Reading mutations in a minibinder against an archaeal lipoate–protein ligase

The target is a lipoate–protein ligase from Archaea, or possibly one domain of it: MLGKSVYKVPDGKLLKISLEFQGEKIISVKITGDFFLYPEEGIEAIEKSLSGKKLDRKLIAGEVSRAVQKNSIELFGISAEGIAEGVLLAGGAAK

The starting binder has this sequence: GKYAHLSKREQRIRIKQIKDRAYEEFAKKNGISPDEAERIAFSEEHYGDFYKFMREKGFMPEFKELLRDSIKNKRAAENLFGSEEAMYFVFNQ

Predicted structure:
């Protein structure tokens, strides 16, 4: 299944999610938007950390937080919780 | 160049400041919120309206100069503009 979301992070920036999933299992996520992160390569580490994971808010936020810490990523305008919300919204909008 | 004294992190902050000012001015001109201006800038159908506005209001020279060293590949373009097509549109303005 393929889902997309456009989500304005509270007090943050616009987040665009493209989600491929089967049942409740994430196959792949692409994360774009008006936010920054440093280093820029970190976005791919975050995306990869979600592959194979369950479509669950706390699990997704936890996986993103771990990837951010492991890769020394700085986030500007988004958060682990914001990404989790964007992914869940994309799952709910899937056709 | 004019921004050689800024780190890459500082240059990215400056890019965001320019975009935020452009969102505010675009929003005012069009009677919409700055958040909706941001949505337009990242929409597949209407990003051109926003970036033509940036050109017309004189934002493009500073914006493009800051972007020269920030875009290294297709993935970076997707992060900054939402799509590769939007990036090509901006650099043709």
């Amino acid at each position: 299944m393929l889902g997309k979301s456009v989500y304005k992070v509270p007090d943050g920036k616009l987040l665009k999610i493209s989600l491929e999933f089967q049942g409740e299992k994430i196959i792949s996520v692409k994360i774009t938007g008006d936010f920054f992160l440093y280093p820029e390569e970190g976005i791919e580490a975050i995306e990869k950390s979600l592959s194979g994971k369950k479509l669950d808010r706390k699990l997704i936020a936890g996986e993103v937080s771990r990837a951010v810490q492991k890769n020394s990523i700085e986030l500007f305008g988004i958060s682990a919780e914001g990404i989790a919300e964007g992914v869940l919204l994309a799952g709910g909008a899937a056709k | 160049g004019k921004y050689a004294h800024l780190s890459k992190r500082e240059q990215r902050i400056r890019i965001k400041q320019i975009k935020d000012r452009a969102y505010e001015e675009f929003a005012k001109k069009n009677g919409i919120s700055p958040d909706e201006a941001e949505r337009i800038a990242f929409s597949e159908e209407h990003y051109g309206d926003f970036y033509k506005f940036m050109r017309e209001k004189g934002f493009m020279p500073e914006f493009k100069e800051l972007l020269r060293d920030s875009i290294k590949n297709k993935r970076a373009a997707e992060n900054l503009f939402g799509s590769e097509e939007a990036m090509y549109f901006v650099f043709n303005q």

All structures and outcomes here are computed predictions, plausible but unverified by experiment.

Does E44D improve on the baseline, the best binder so far? The binder's loop residue E44 only grazes target K4.

No, predicted binding is about the same. D44 forms salt bridges with target K4 and K16, but binder F42 loses its packing on target K16, which may offset the gain.

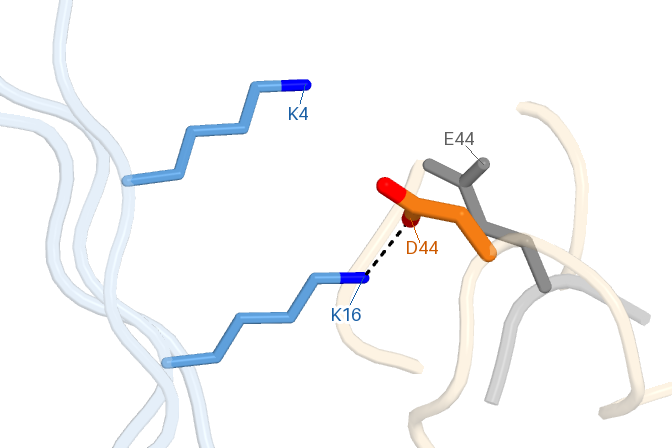
E44D beside target K4 and K16, with the old side chain gray, the new one orange and target residues blue. In every panel, a dashed line is a polar contact in that particular model; some don't hold up in repeat predictions, and the text doesn't count them.

Would passing over E78H mean missing a better binder? E78, in binder helix 5, forms a salt bridge with target K30.

No, it is expected to bind about as well. H78 merely brushes target T32, so the bridge seems dispensable.

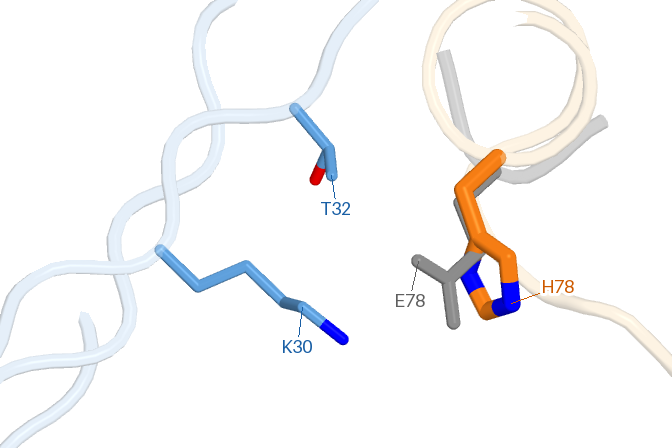
E78H with target K30 and T32.

Is the combination of Y23K, D35E, E38R and F42I a downgrade? In binder helix 1, Y23 hydrogen-bonds to target D34. In helix 2, D35 and E38 pair with target K8, while F42 lies against target L14, K16, G33 and D34.

Yes, a predicted downgrade. Both salt bridges to target K8 vanish, K23 hardly reaches target D34, and I42 covers less surface. R38 pairs with target D34, but binder K19 stops doing so. No single mutation can be blamed.

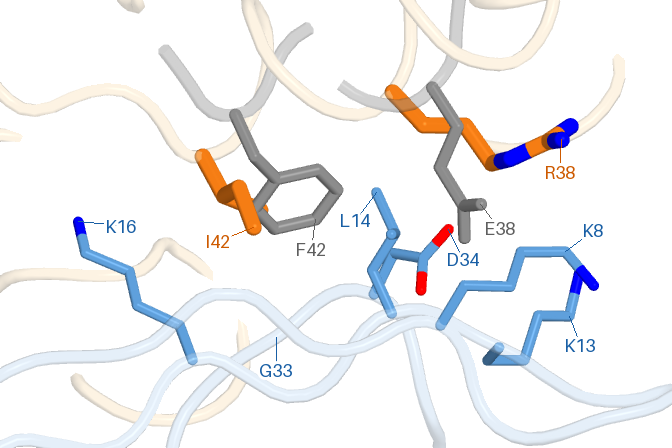
F42I and E38R with target K8, L14, G33 and D34.

What do R9W, R12K, D20N and F42Y together do to affinity? In binder helix 1, R9, R12 and D20 form salt bridges with target E74, E40 and K13, respectively, and F42 packs around target G33.

They lower predicted affinity. K12 keeps the arginine's contacts and Y42 adds hydrogen bonds to target G33 and D34, but W9 and N20 each give up a salt bridge. The individual effects cannot be separated.

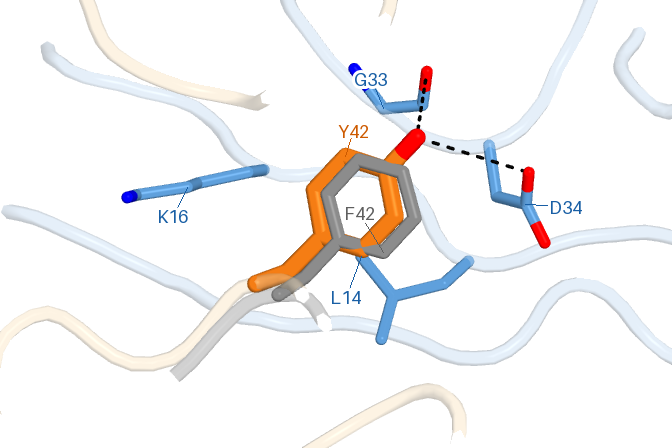
F42Y with target L14, K16, G33 and D34.

What is Y23K alone likely to do to binding? Binder Y23 both packs against and hydrogen-bonds to target D34.

It likely diminishes it. K23 forms a salt bridge with target D34, but loses the ring's packing and sits near the positive target K13. With opposite charges so close together, this patch probably suits a neutral hydrogen-bond donor better.

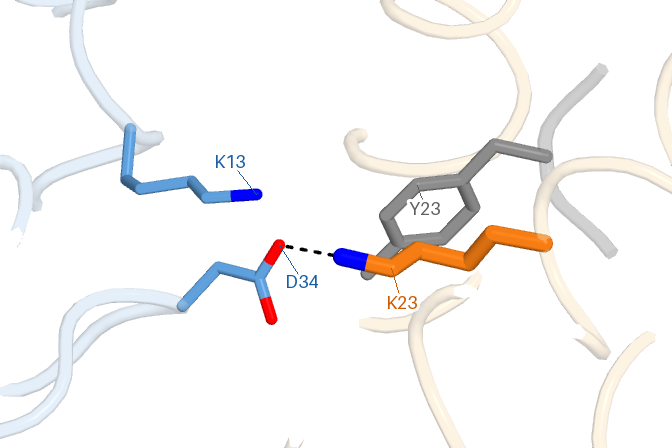
Y23K with target K13 and D34.

Do D20E, F42M, E44Y and E78A together improve binding? Binder D20 and E78 pair with target K13 and K30, E44 grazes target K4, and F42 rests on target L14 and nearby residues.

No, the prediction is a regression. E20 keeps its bridge, M42 keeps most contacts, Y44 packs on target K16 and A78 loses touch. Both earlier designs replacing F42 also fell behind, hinting that phenylalanine fits well, though it never changes alone.

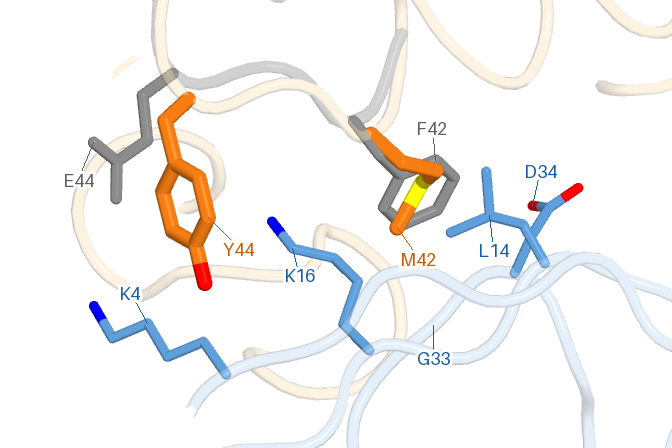
F42M and E44Y with target K4, L14, K16, G33 and D34.

Would skipping I13L mean missing a better binder? I13, in binder helix 1, has only glancing contact with target F36.

No, modelled binding hardly changes. L13 packs against target F76 instead, and either hydrophobic side chain seems adequate beside these rings.

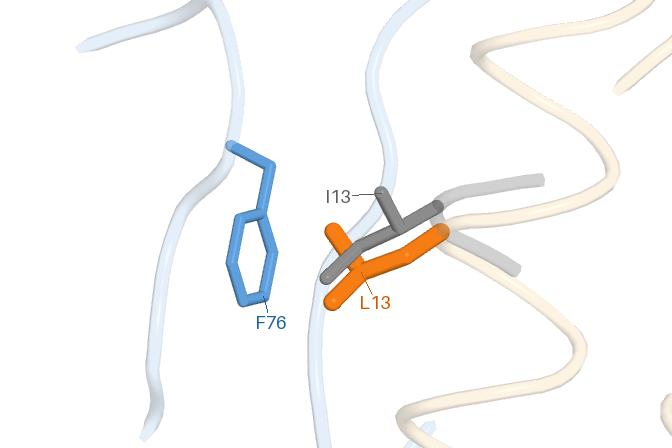
I13L with target F76.

Should E38Q count as a downgrade? Binder E38 forms a salt bridge with target K8 and a hydrogen bond to the target L14 backbone, but lies near the like-charged target D34.

Yes, it is predicted to bind less well. Q38 hydrogen-bonds to target K8, D34 and the G12 backbone, yet its own salt bridge is gone, as is the one between binder D20 and target K13. The negative charge appears to be worth more than the repulsion it brings.

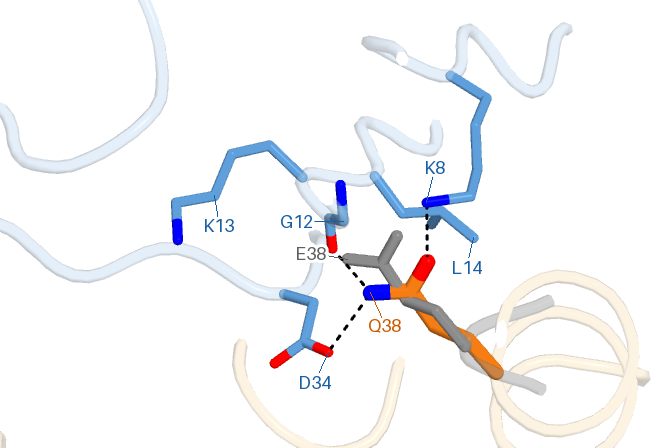
E38Q with target K8, G12, K13, L14 and D34.

What does K16Q do to affinity? The binder's K16, in helix 1, packs against target F36.

It raises predicted affinity, and this design becomes the baseline. Q16 packs against target K13 and hydrogen-bonds to target D34. Removing a positive charge from the neighborhood of target K13 may be what helps.

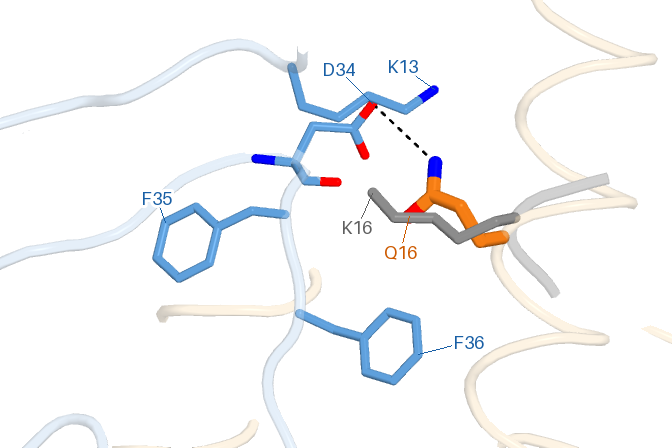
K16Q with target K13, D34, F35 and F36.

What are R12V, Q16M, E38R and R75L likely to do together? Binder R12 contacts target F36 and E40, Q16 contacts target K13 and D34, and E38 pairs with target K8. R75, in helix 5, reaches target I31, I43 and E47.

They likely diminish binding greatly. V12 and M16 both pack on target F36 and F76, and L75 on target E44, but several polar links disappear. R38 pairs with target D34 while approaching target K13. That charge reversal is a suspect given E38Q, though it is not isolated.

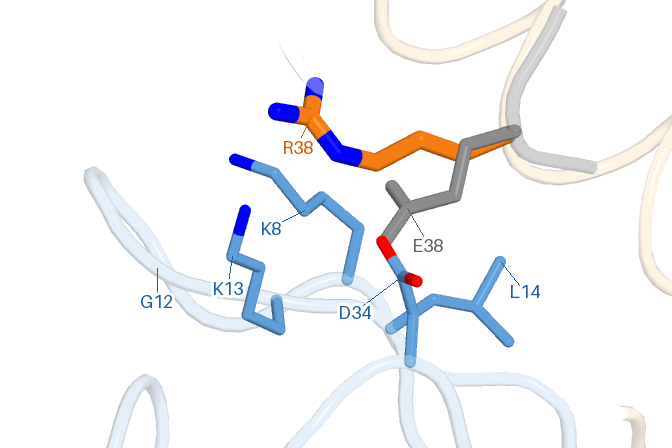
E38R with target K8, K13, L14 and D34.

Is E44D an improvement now that Q16 is in place? In this baseline, binder E44 has no consistent target contact.

No, predicted binding is again neither better nor worse. D44 pairs with target K16, while binder Q16 loses its packing on target K13. A bridge from this loop seems to add little.

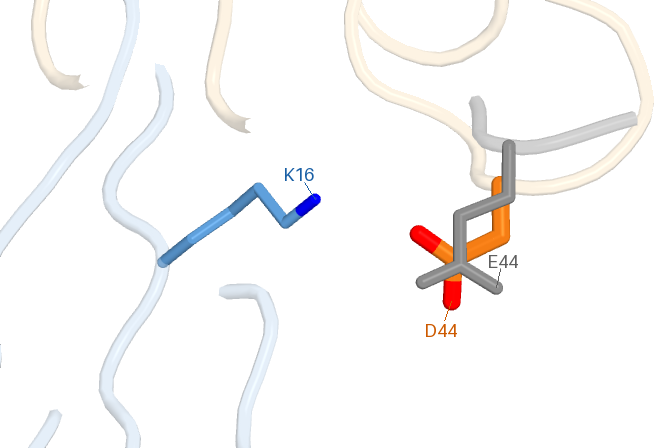
E44D with target K16.

Would setting E38H aside mean missing a better binder? Binder E38 still holds target K8 and the target L14 backbone.

No, predicted binding declines sharply. H38 only skims target K8, K13, L14 and D34. Like glutamine, histidine lacks the negative charge, and its ring apparently cannot replace the hydrogen bonds either.

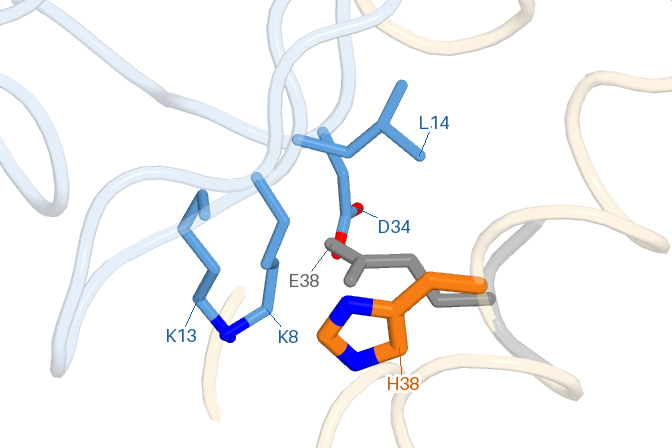
E38H with target K8, K13, L14 and D34.

Is R9A a downgrade? Binder R9 packs against target Y38 and F76 and pairs with target E74.

No, it is a predicted upgrade and the new baseline. A9 makes no lasting contact, but binder K8 now packs on target Y38, and binder R12 settles against target Y38 and F76, giving up its bridge to target E40. The small side chain plausibly makes room for its neighbors, which the earlier tryptophan would not.

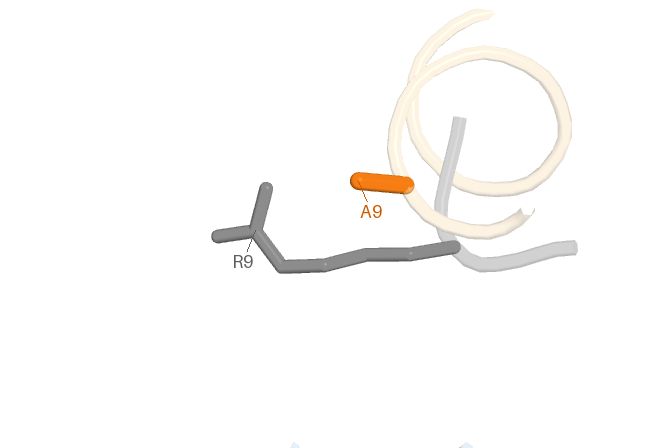
R9A, with the old binder laid onto the new pose and no target residue close enough to draw.

What do E44D, R75L, A77L and L80M together do to affinity? Binder E44 now pairs with target K4. In helix 5, R75 contacts target I31, I43 and E47, A77 has no regular partner, and L80 packs on target F36.

They raise predicted affinity, and all four enter the baseline. D44 pairs with target K16, L75 packs on target E44, M80 stays on target F36 and L77 remains out of contact. Binder N79 gains contacts with target K30 and T32, while binder E78 loses its bridge. E44D alone was neutral twice, so the helix 5 mutations may be responsible, but none is tested singly.

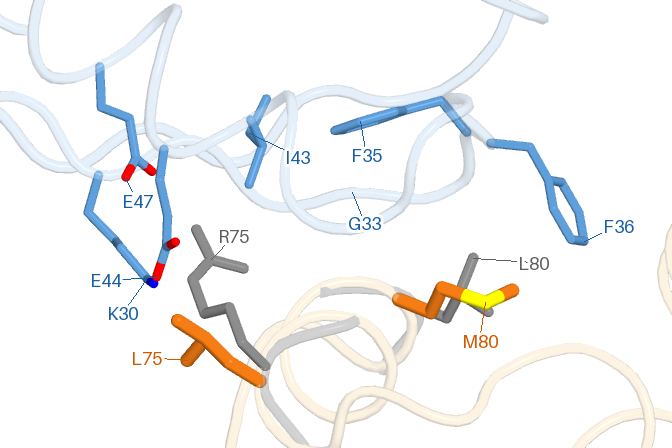
R75L and L80M with target F36, I43, E44 and E47.

What is R12D likely to do to binding? Binder R12 lies against target F36, Y38 and F76.

It likely weakens it severely, and no reliable bound arrangement emerges. Aspartate is probably too short to cover those rings, and it may be repelled by target E40.

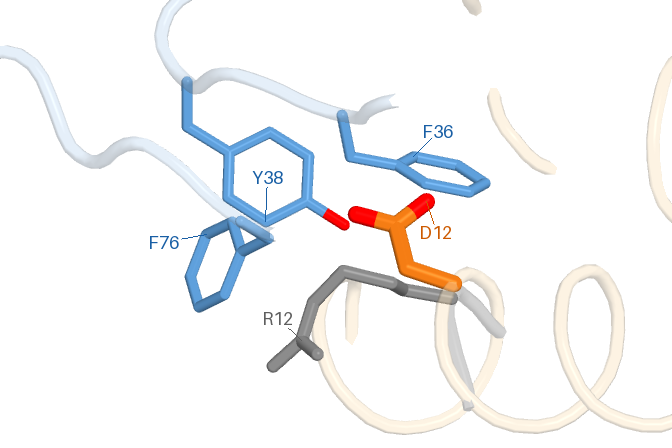
R12D laid onto the earlier design's pose, with target F36, Y38 and F76.

Do R39Y, D44S, N73W and N79Q together improve binding? Binder R39 packs on target L14, D44 pairs with target K16, and the loop residue N73 holds target E40. Binder N79 contacts target K30, T32 and G33.

No, they give a large predicted regression. The binder cannot be placed with confidence, so there are no new contacts to explain it. Larger side chains may crowd the interface, but the cause is unresolved.

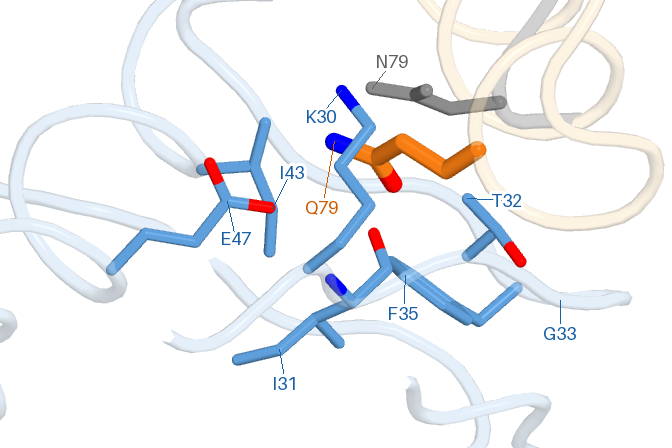
N79Q laid onto the earlier design's pose, with target K30, T32 and G33.

Would leaving out Q16E mean missing a better binder? In this baseline, binder Q16 packs on target F36.

No, it is expected to bind about the same, so Q16 stays. E16 keeps that packing, consistent with the earlier gain coming from removing lysine more than from adding an amide.

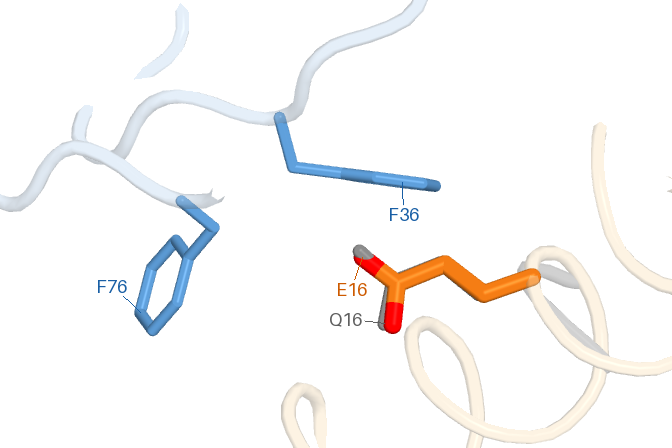
Q16E with target F36 and F76.

The best design overall carries R9A, K16Q, E44D, R75L, A77L and L80M. It has a confidently modelled interface and is predicted to bind far better than the start.

Its sequence is: GKYAHLSKAEQRIRIQQIKDRAYEEFAKKNGISPDEAERIAFSDEHYGDFYKFMREKGFMPEFKELLRDSIKNKLALENMFGSEEAMYFVFNQ

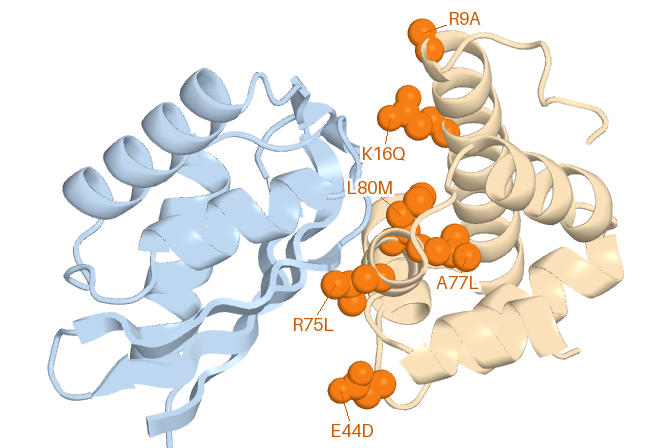
The whole final complex, with the target pale blue, the binder pale orange and side chains that differ from the start as orange spheres.

The predictions favor a binder that covers the target's aromatic F36, Y38 and F76 with a long side chain such as arginine at binder position 12, aided by alanine at 9 and glutamine or glutamate at 16. On the target's charged strands and adjoining loop, they favor glutamate at binder position 38 for target K8 and the L14 backbone, and tyrosine at 23 for target D34. With less direct evidence, they support keeping binder F42 against target L14 and G33, N73 at target E40 and N79 at target K30, along with the hydrophobic L75, L77 and M80 as a group.

Binder positions 13, 44 and 78 appear more tolerant. The predictions argue against losing the negative charge at binder position 38, placing aspartate at 12, or placing lysine at 16 or 23, where even a new salt bridge can come with weaker modelled binding.